A phenylalanine on a helix, a turn away from a glutamate and next to a lysine, was the most distinctive residue of this site, which also took in a β-strand near the start of the chain. The target was the putative N-acetyltransferase YsnE from Rhodobacterales, and the binder was a 64-residue minibinder.

Target sequence: MIQDCFTIDAITGPDTAVDLVLSRHFADMRAGSPEESCHVMTSQGLRNSGALLYALRDHSGEVCAVGALKPFKDGVELKSMHTVREKRGLGYGGAVLHSLLETAKFQGAKAAWLETGTQPGFAAARAMYFSAGFEECQPFGSYTADPLSTYMVLNLS

Starting binder sequence: QIDVEAGGRRWRPLRPGVYVVAQPAGYLYVREGNRLTLRRLPHHPELRRRAAADPPRLARELLR

Computed backbone of the complex, before any changes:
């Protein structure tokens, strides 16, 4: 039996379905975080910040997960990683993560960085990143130490 | 077309501007520009062996 086929595409223009997913993600983060921690949640806002959003779709064309790549140093920062609530526990988070890492590697990135939450609600995300080989690191770029944030890095070389 | 080495992987040409690679984790990846199409391969030893040996041929059979 041939298994599920997924596509991942860069979102370079307006996309209502993707923006809806981002708006739900932003609303979820705002409910649990200070407003300044939840900025730049539309696809256009991400592009304006220098990040390129990708959407992972199933065979029916439905958006299952999103994530963004932003150039940083000799690699990328993973941003806005989100699996649609109704699609969680089905492997889509891992699929989008590994797809973005392959994309970054293909583009010549030497490392991937990310920030994620320290709260128990982010334990599954942290476990996924550790399973992919990410390790904790110091705050990077313009980030500073924050008790609600964990910073991680993966060597892609 | 010629293979592309990127991120420790050998991407095989499928057609002009389109590349394919298979991973041991059971995905077949087809890349065209910013579009990445992936297919989760069944846990079938022969299909996994074919993907490792000749990703472009398998991609033409599965993703046409």
């Amino acid at each position: 039996m041939i298994q599920d086929c997924f596509t991942i595409d860069a979102i370079t223009g307006p996309d209502t379905a993707v923006d809806l997913v981002l708006s739900r993600h932003f609303a979820d983060m705002r409910a649990g975080s200070p407003e300044e921690s939840c900025h730049v949640m539309t696809s256009q806002g991400l592009r304006n910040s220098g990040a390129l959003l990708y959407a992972l779709r199933d065979h029916s064309g439905e958006v299952c997960a999103v994530g963004a790549l932003k150039p940083f140093k000799d690699g990328v920062e993973l941003k806005s990683m989100h699996t649609v609530r109704e699609k969680r526990g089905l492997g889509y988070g891992g699929a989008v993560l590994h797809s973005l890492l392959e994309t970054a590697k293909f583009q010549g990135a030497k490392a991937a960085w990310l920030e994620t939450g320290t709260q128990p609600g982010f334990a599954a995300a942290r476990a996924m990143y550790f399973s992919a080989g990410f390790e904790e690191c110091q705050p990077f770029g313009s980030y500073t130490a924050d008790p609600l944030s964990t910073y991680m890095v993966l060597n892609l070389s | 077309q010629i293979d592309v080495e990127a991120g420790g992987r050998r991407w095989r040409p499928l057609r002009p501007g389109v590349y394919v690679v298979a991973q041991p984790a059971g995905y077949l990846y087809v890349r065209e520009g910013n579009r990445l199409t992936l297919r989760r391969l069944p846990h079938h030893p022969e299909l996994r062996r074919r993907a490792a040996a000749d990703p472009p041929r398998l991609a033409r059979e599965l993703l046409r």

All structures and binding effects described here were computed, and none was measured. Each trial made one or more replacements in the incumbent, the best binder up to that point, and was judged against it. Residues belong to the binder unless marked as the target's.

Trial 1, L38Y+R40M, underperformed the starting design in silico. On the binder's fifth strand, a leucine became a larger aromatic residue and an arginine gave way to a neutral one. Neither design could be placed reliably on the target, so no contact explained the result.

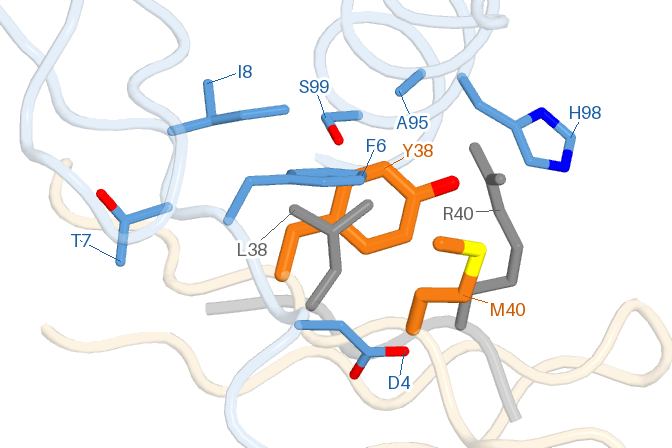
L38Y+R40M, with old side chains in gray, new ones in orange and target residues, including D4, F6 and I8, in blue. Each close-up shows one of several predicted models, with close polar atoms joined by dashes; the discussion ignores those that don't recur across predictions.

In trial 2, R31H+L36Y weakened the modelled interaction. It put rings in place of an arginine on the fourth strand and a leucine on the fifth. The binding geometry remained uncertain, and the effects of the two replacements could not be separated.

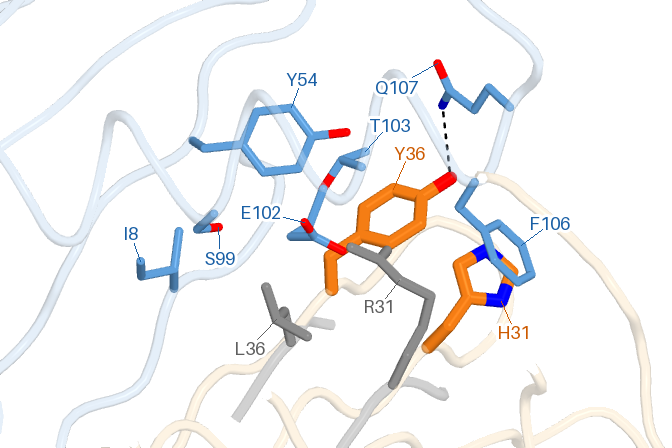
R31H+L36Y, with target residues including I8, S99, T103 and F106.

A6S+R39M, in trial 3, also underperformed in silico. It added a hydroxyl to the first strand and removed a positive charge from the fifth. With no trustworthy model of the complex, the cause stayed open.

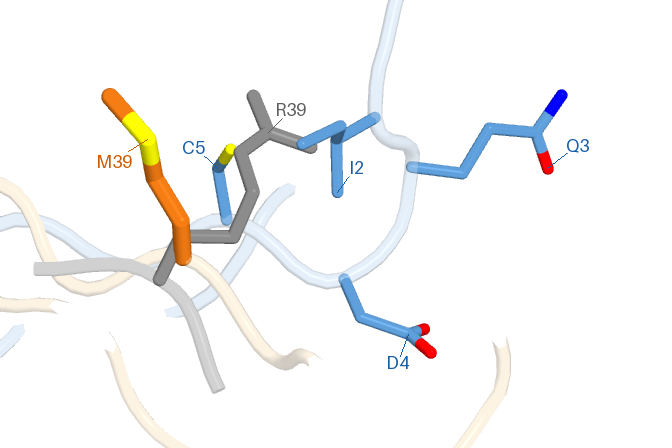
R39M, beside target I2, Q3, D4 and C5.

Trial 4 combined Q1V+N34D+L38V and left the modelled interaction about the same. Two replacements lay in loops, while the third shortened a hydrophobic side chain on the fifth strand. The binder still had no dependable placement, and the set was not kept.

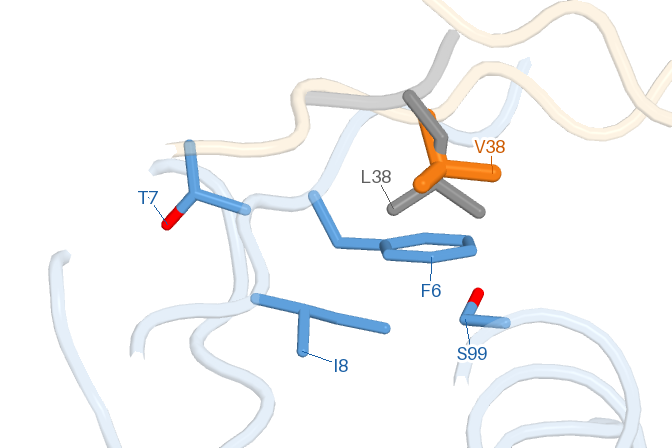
L38V, with target F6, T7, I8 and S99.

With R9H in trial 5, the modelled interaction got weaker. A long, charged side chain on the second strand became a shorter, mostly neutral ring, but the structures were too uncertain to say why that mattered. The starting design remained the incumbent.

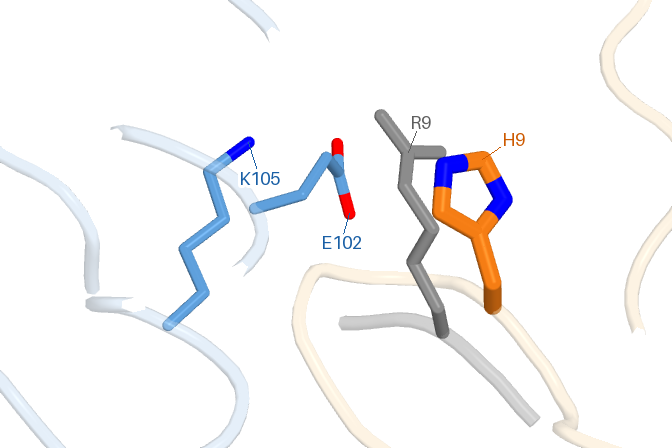
R9H, near target E102 and K105.

Trial 6, Q23N, outperformed the starting design in silico and became the incumbent. The complex now took on a well-defined arrangement, in which N23, on the third strand, lay against E102 of the target helix and hydrogen-bonded to it. Asparagine carries the same amide as glutamine on a chain one carbon shorter, so it may have presented that group at a better distance with less flexibility.

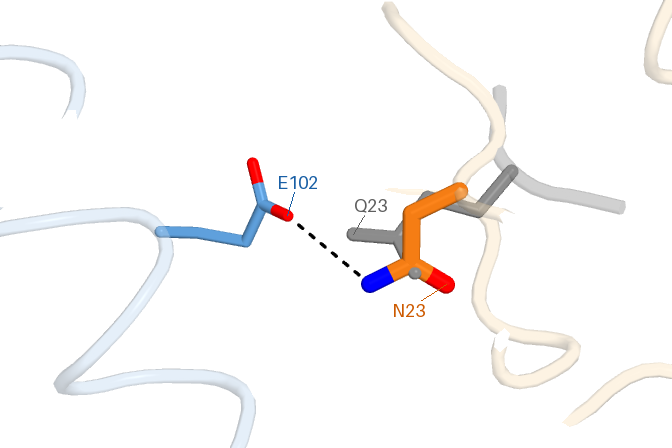
Q23N, beside target E102.

In trial 7, L38N+P42I underperformed in silico and was dropped. In the incumbent, L38 had paired its backbone with target F6 and rested against target F6 and T7, while the loop residue P42 only grazed target M1. The variant could no longer be placed with confidence. A polar amide probably suited this hydrophobic spot poorly, although losing the proline may also have mattered.

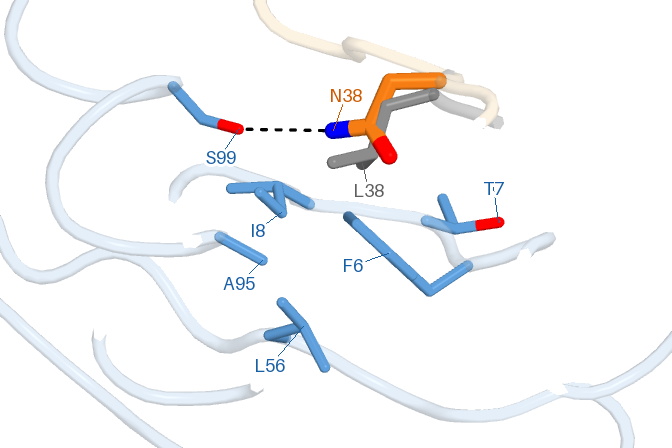
L38N, with target residues including F6, T7, I8 and A95.

The modelled interaction also weakened with Y27L+L36M+L47M in trial 8. Y27, on the fourth strand, had covered target A95 and H98. L36 had paired its backbone with target I8 and packed against target I8 and S99, linking the target's strand and helix. L47, in the first helix, had no lasting contact. The variant's placement was uncertain, so disturbed packing at 27 or 36 was only a plausible explanation.

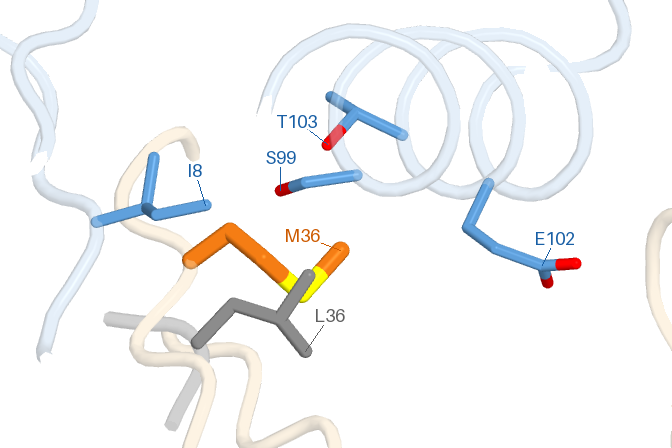
L36M, among target I8, S99, E102 and T103.

R39H, in trial 9, strengthened the modelled interaction and was carried forward. Histidine lay against target C5, as arginine had, and the gains appeared next door. R40 formed a backbone hydrogen bond and a salt bridge with target D4, plus a hydrogen bond to the backbone of target L90. Meanwhile, R35 lost its packing on target D9, and L38 on target T7. The more compact residue may have let this end of the strand settle against the target.

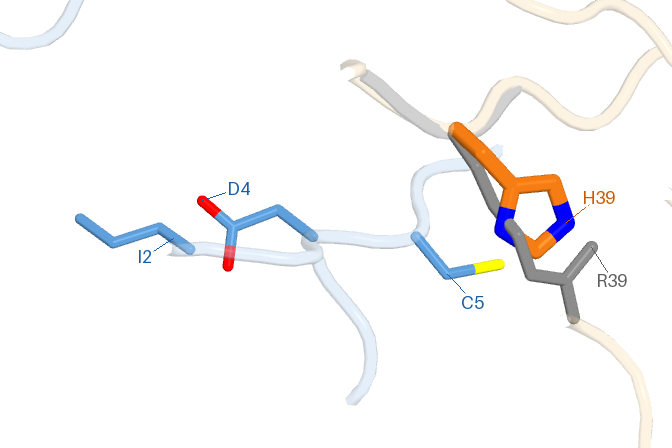
R39H, with target I2, D4 and C5.

Trial 10, Y29Q, underperformed in silico by a wide margin. From the fourth strand, Y29 had pressed against target S99 and E102 and hydrogen-bonded to both the side chain and backbone of that serine. With glutamine, no reliable binding geometry remained. Since glutamine can also form hydrogen bonds, the loss of hydrophobic bulk against the helix was a likely cause.

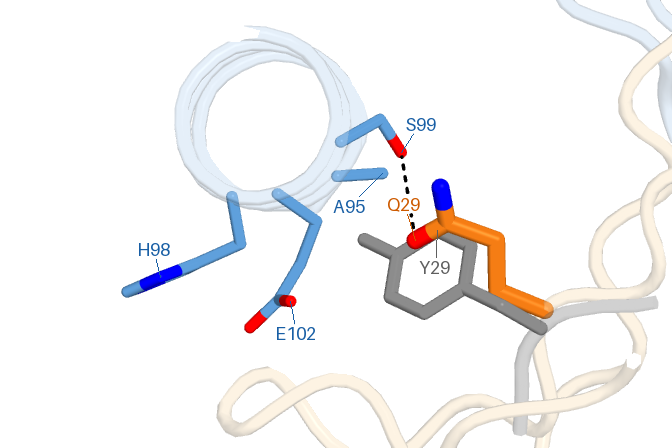
Y29Q, with target A95, H98, S99 and E102.

In trial 11, N34T+H39F+P42K outperformed the incumbent in silico and took its place. F39 kept the contact with target C5 and also reached target M1, both sulfur-containing residues that suit an aromatic ring. In the loops, T34 brushed target I8 where N34 had made no stable contact, and K42 gave up the proline's faint touch on target I2. Packing was also gained between R35 and target D9, L36 and target S99, and L38 and target T7. F39 offered the clearest explanation, but it was not tested alone.

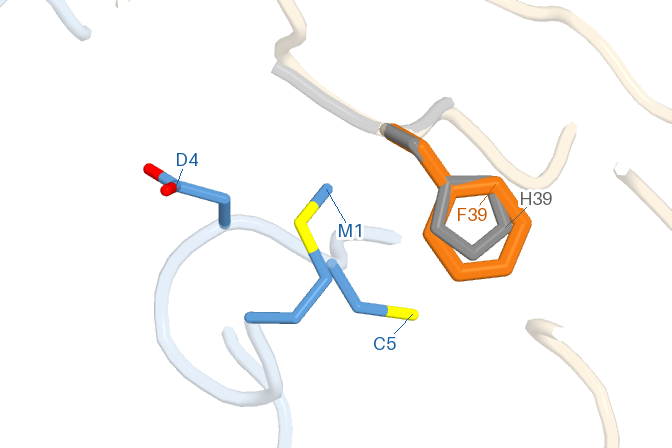
H39F, beside target M1, D4 and C5.

R31M+T37R made the modelled interaction weaker in trial 12, and the pair was set aside. M31 lay against target F106, as R31 had. On the fifth strand, T37 had lightly touched target C5, F6 and T7, whereas R37 packed only against the cysteine. Threonine's branched side chain favors strands, so its loss may have been costly, though the contacts did not settle which replacement was responsible.

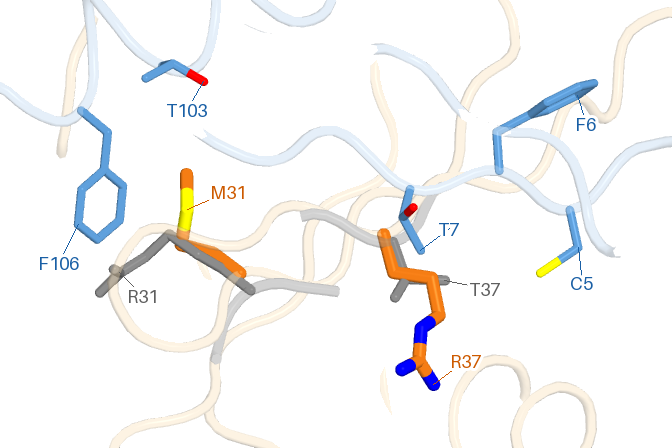
R31M+T37R, with target C5, F6, T7, T103 and F106.

Trial 13, R9K, underperformed in silico. R9 had formed a salt bridge with target E102 while sitting near the positive charge of target K105. Lysine still touched the glutamate but lost the salt bridge, and it stayed near the like charge, so it apparently kept the repulsion with less compensation. Y29 also lost its hydrogen bonds to target S99, and L38 its packing on target T7.

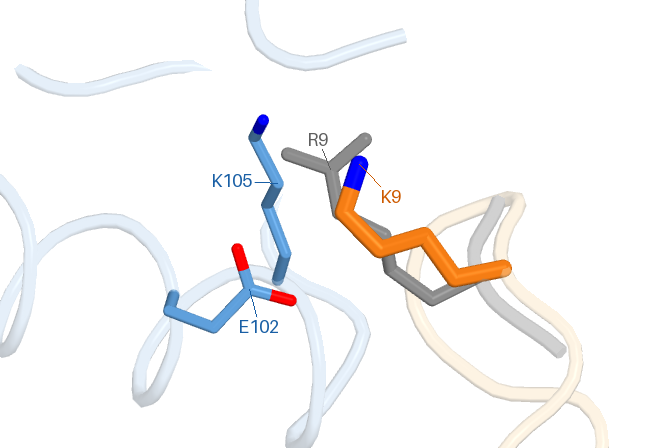
R9K, near target E102 and K105.

With R9S+Y29I+R31M in trial 14, the modelled interaction got stronger, and all three were kept. S9 hydrogen-bonded to target E102, replacing the salt bridge and removing the positive charge near target K105. I29 gave up the tyrosine's hydrogen bonds to target H98 and S99 but still packed against target S99 and E102. M31 touched target T103 as well as F106.

Around them, Y19 gained packing on target F106 and V21 on target E102, and W11 hydrogen-bonded to that glutamate's backbone. Contacts were lost between A6 and target F106, R35 and target D9, and L38 and target T7. Read beside Y29Q, the result suggested that position 29 needed hydrophobic packing more than hydrogen bonds. R31M had now appeared in both a losing and a winning set, and its own effect remained unknown.

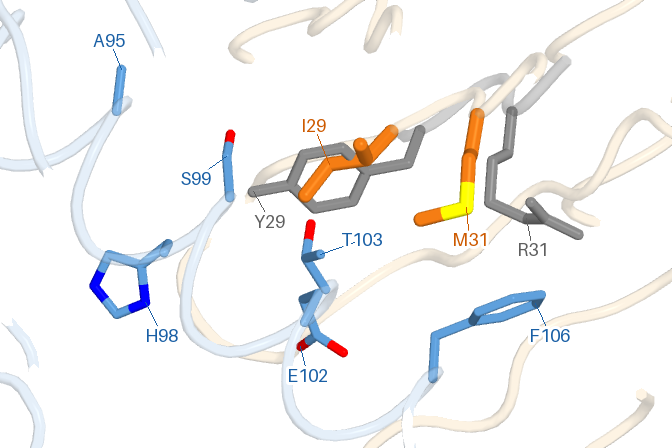
Y29I+R31M, with target residues including S99, E102, T103 and F106.

I2D+L38V, in trial 15, outperformed the incumbent in silico and was adopted. Position 2, in a loop, made no persistent contact before or after. V38 preserved the backbone pairing and packing with target F6 and exchanged a contact with target A95 for one with target I8. V4 gained packing on target F106 and F39 on target M1, while W11 lost its hydrogen bond to target E102. Valine's preference for strands may have helped, but the set containing L38V in trial 4 had made little difference, so any benefit probably depended on context.

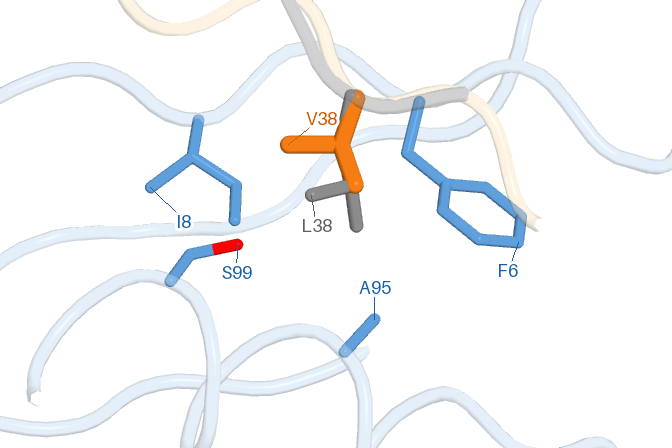
L38V, with target F6, I8, A95 and S99.

In trial 16, A6Y+W11E+L47Y weakened the modelled interaction, and the incumbent stood. A6 had rested against target K105, and W11, on the second strand, against target E102 and F106; neither new residue held a stable contact. Position 47 shifted from target M1 to I2. R10 and V21 picked up contacts with target F106, but V4 lost its own, and S9 lost hydrogen bonds to target E102 and K105. Trading a broad ring for an acid near a glutamate plausibly hurt, though the tyrosines may have contributed.

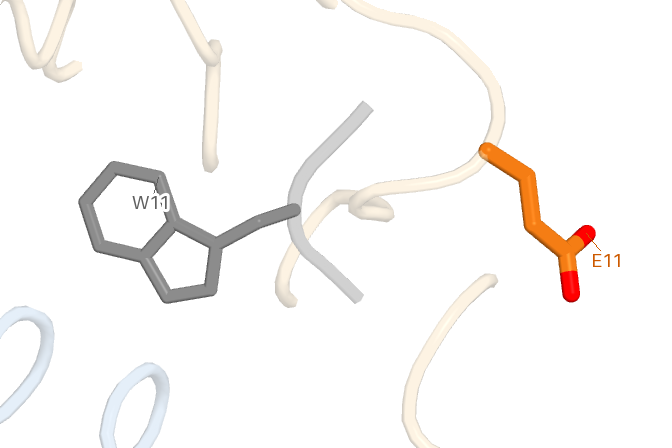
W11E, with the old binder laid onto the new pose and no target residue close enough to be drawn.

The best design overall came from trial 15. It carried I2D+R9S+Q23N+Y29I+R31M+N34T+L38V+R39F+P42K, far outperformed the start in silico and had a confidently predicted interface.

Final binder sequence: QDDVEAGGSRWRPLRPGVYVVANPAGYLIVMEGTRLTVFRLKHHPELRRRAAADPPRLARELLR

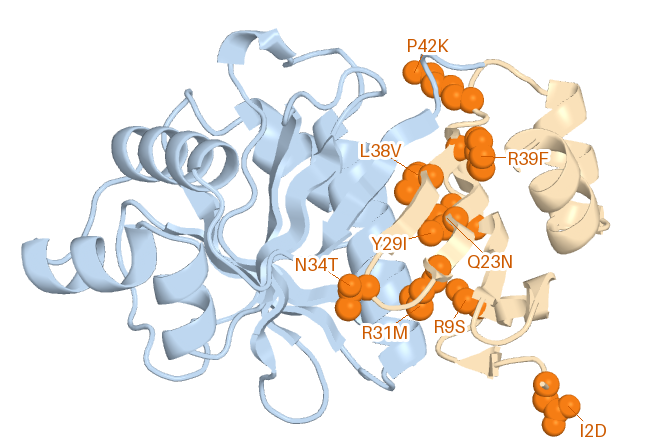
The whole final complex, with the target in pale blue, the binder in pale orange and side chains that differ from the start as orange spheres.

The predictions favored a binder that paired with the target's strand and covered its helix. Along the strand, the backbones of T34, L36, V38 and R40 hydrogen-bonded to target A10, I8, F6 and D4, respectively. The preferred side chains were aliphatic at 36 and 38, with a ring at 39 against target M1 and C5 and an arginine at 35 bridging to target D9.

Over the helix, the predictions favored hydrophobic cover: Y27 on target A95 and H98, I29 on target S99 and E102, and V4, W11, Y19 and M31 around target F106. Short, neutral hydrogen-bonding residues at 9 and 23 suited target E102. Single replacements argued against glutamine at 29 or 23 and against lysine or histidine at 9. Less certainly, because they came in combinations, the predictions disfavored tyrosine or asparagine at 38, tyrosine or methionine at 36, arginine at 37 and loss of the aromatic rings at 11 and 27.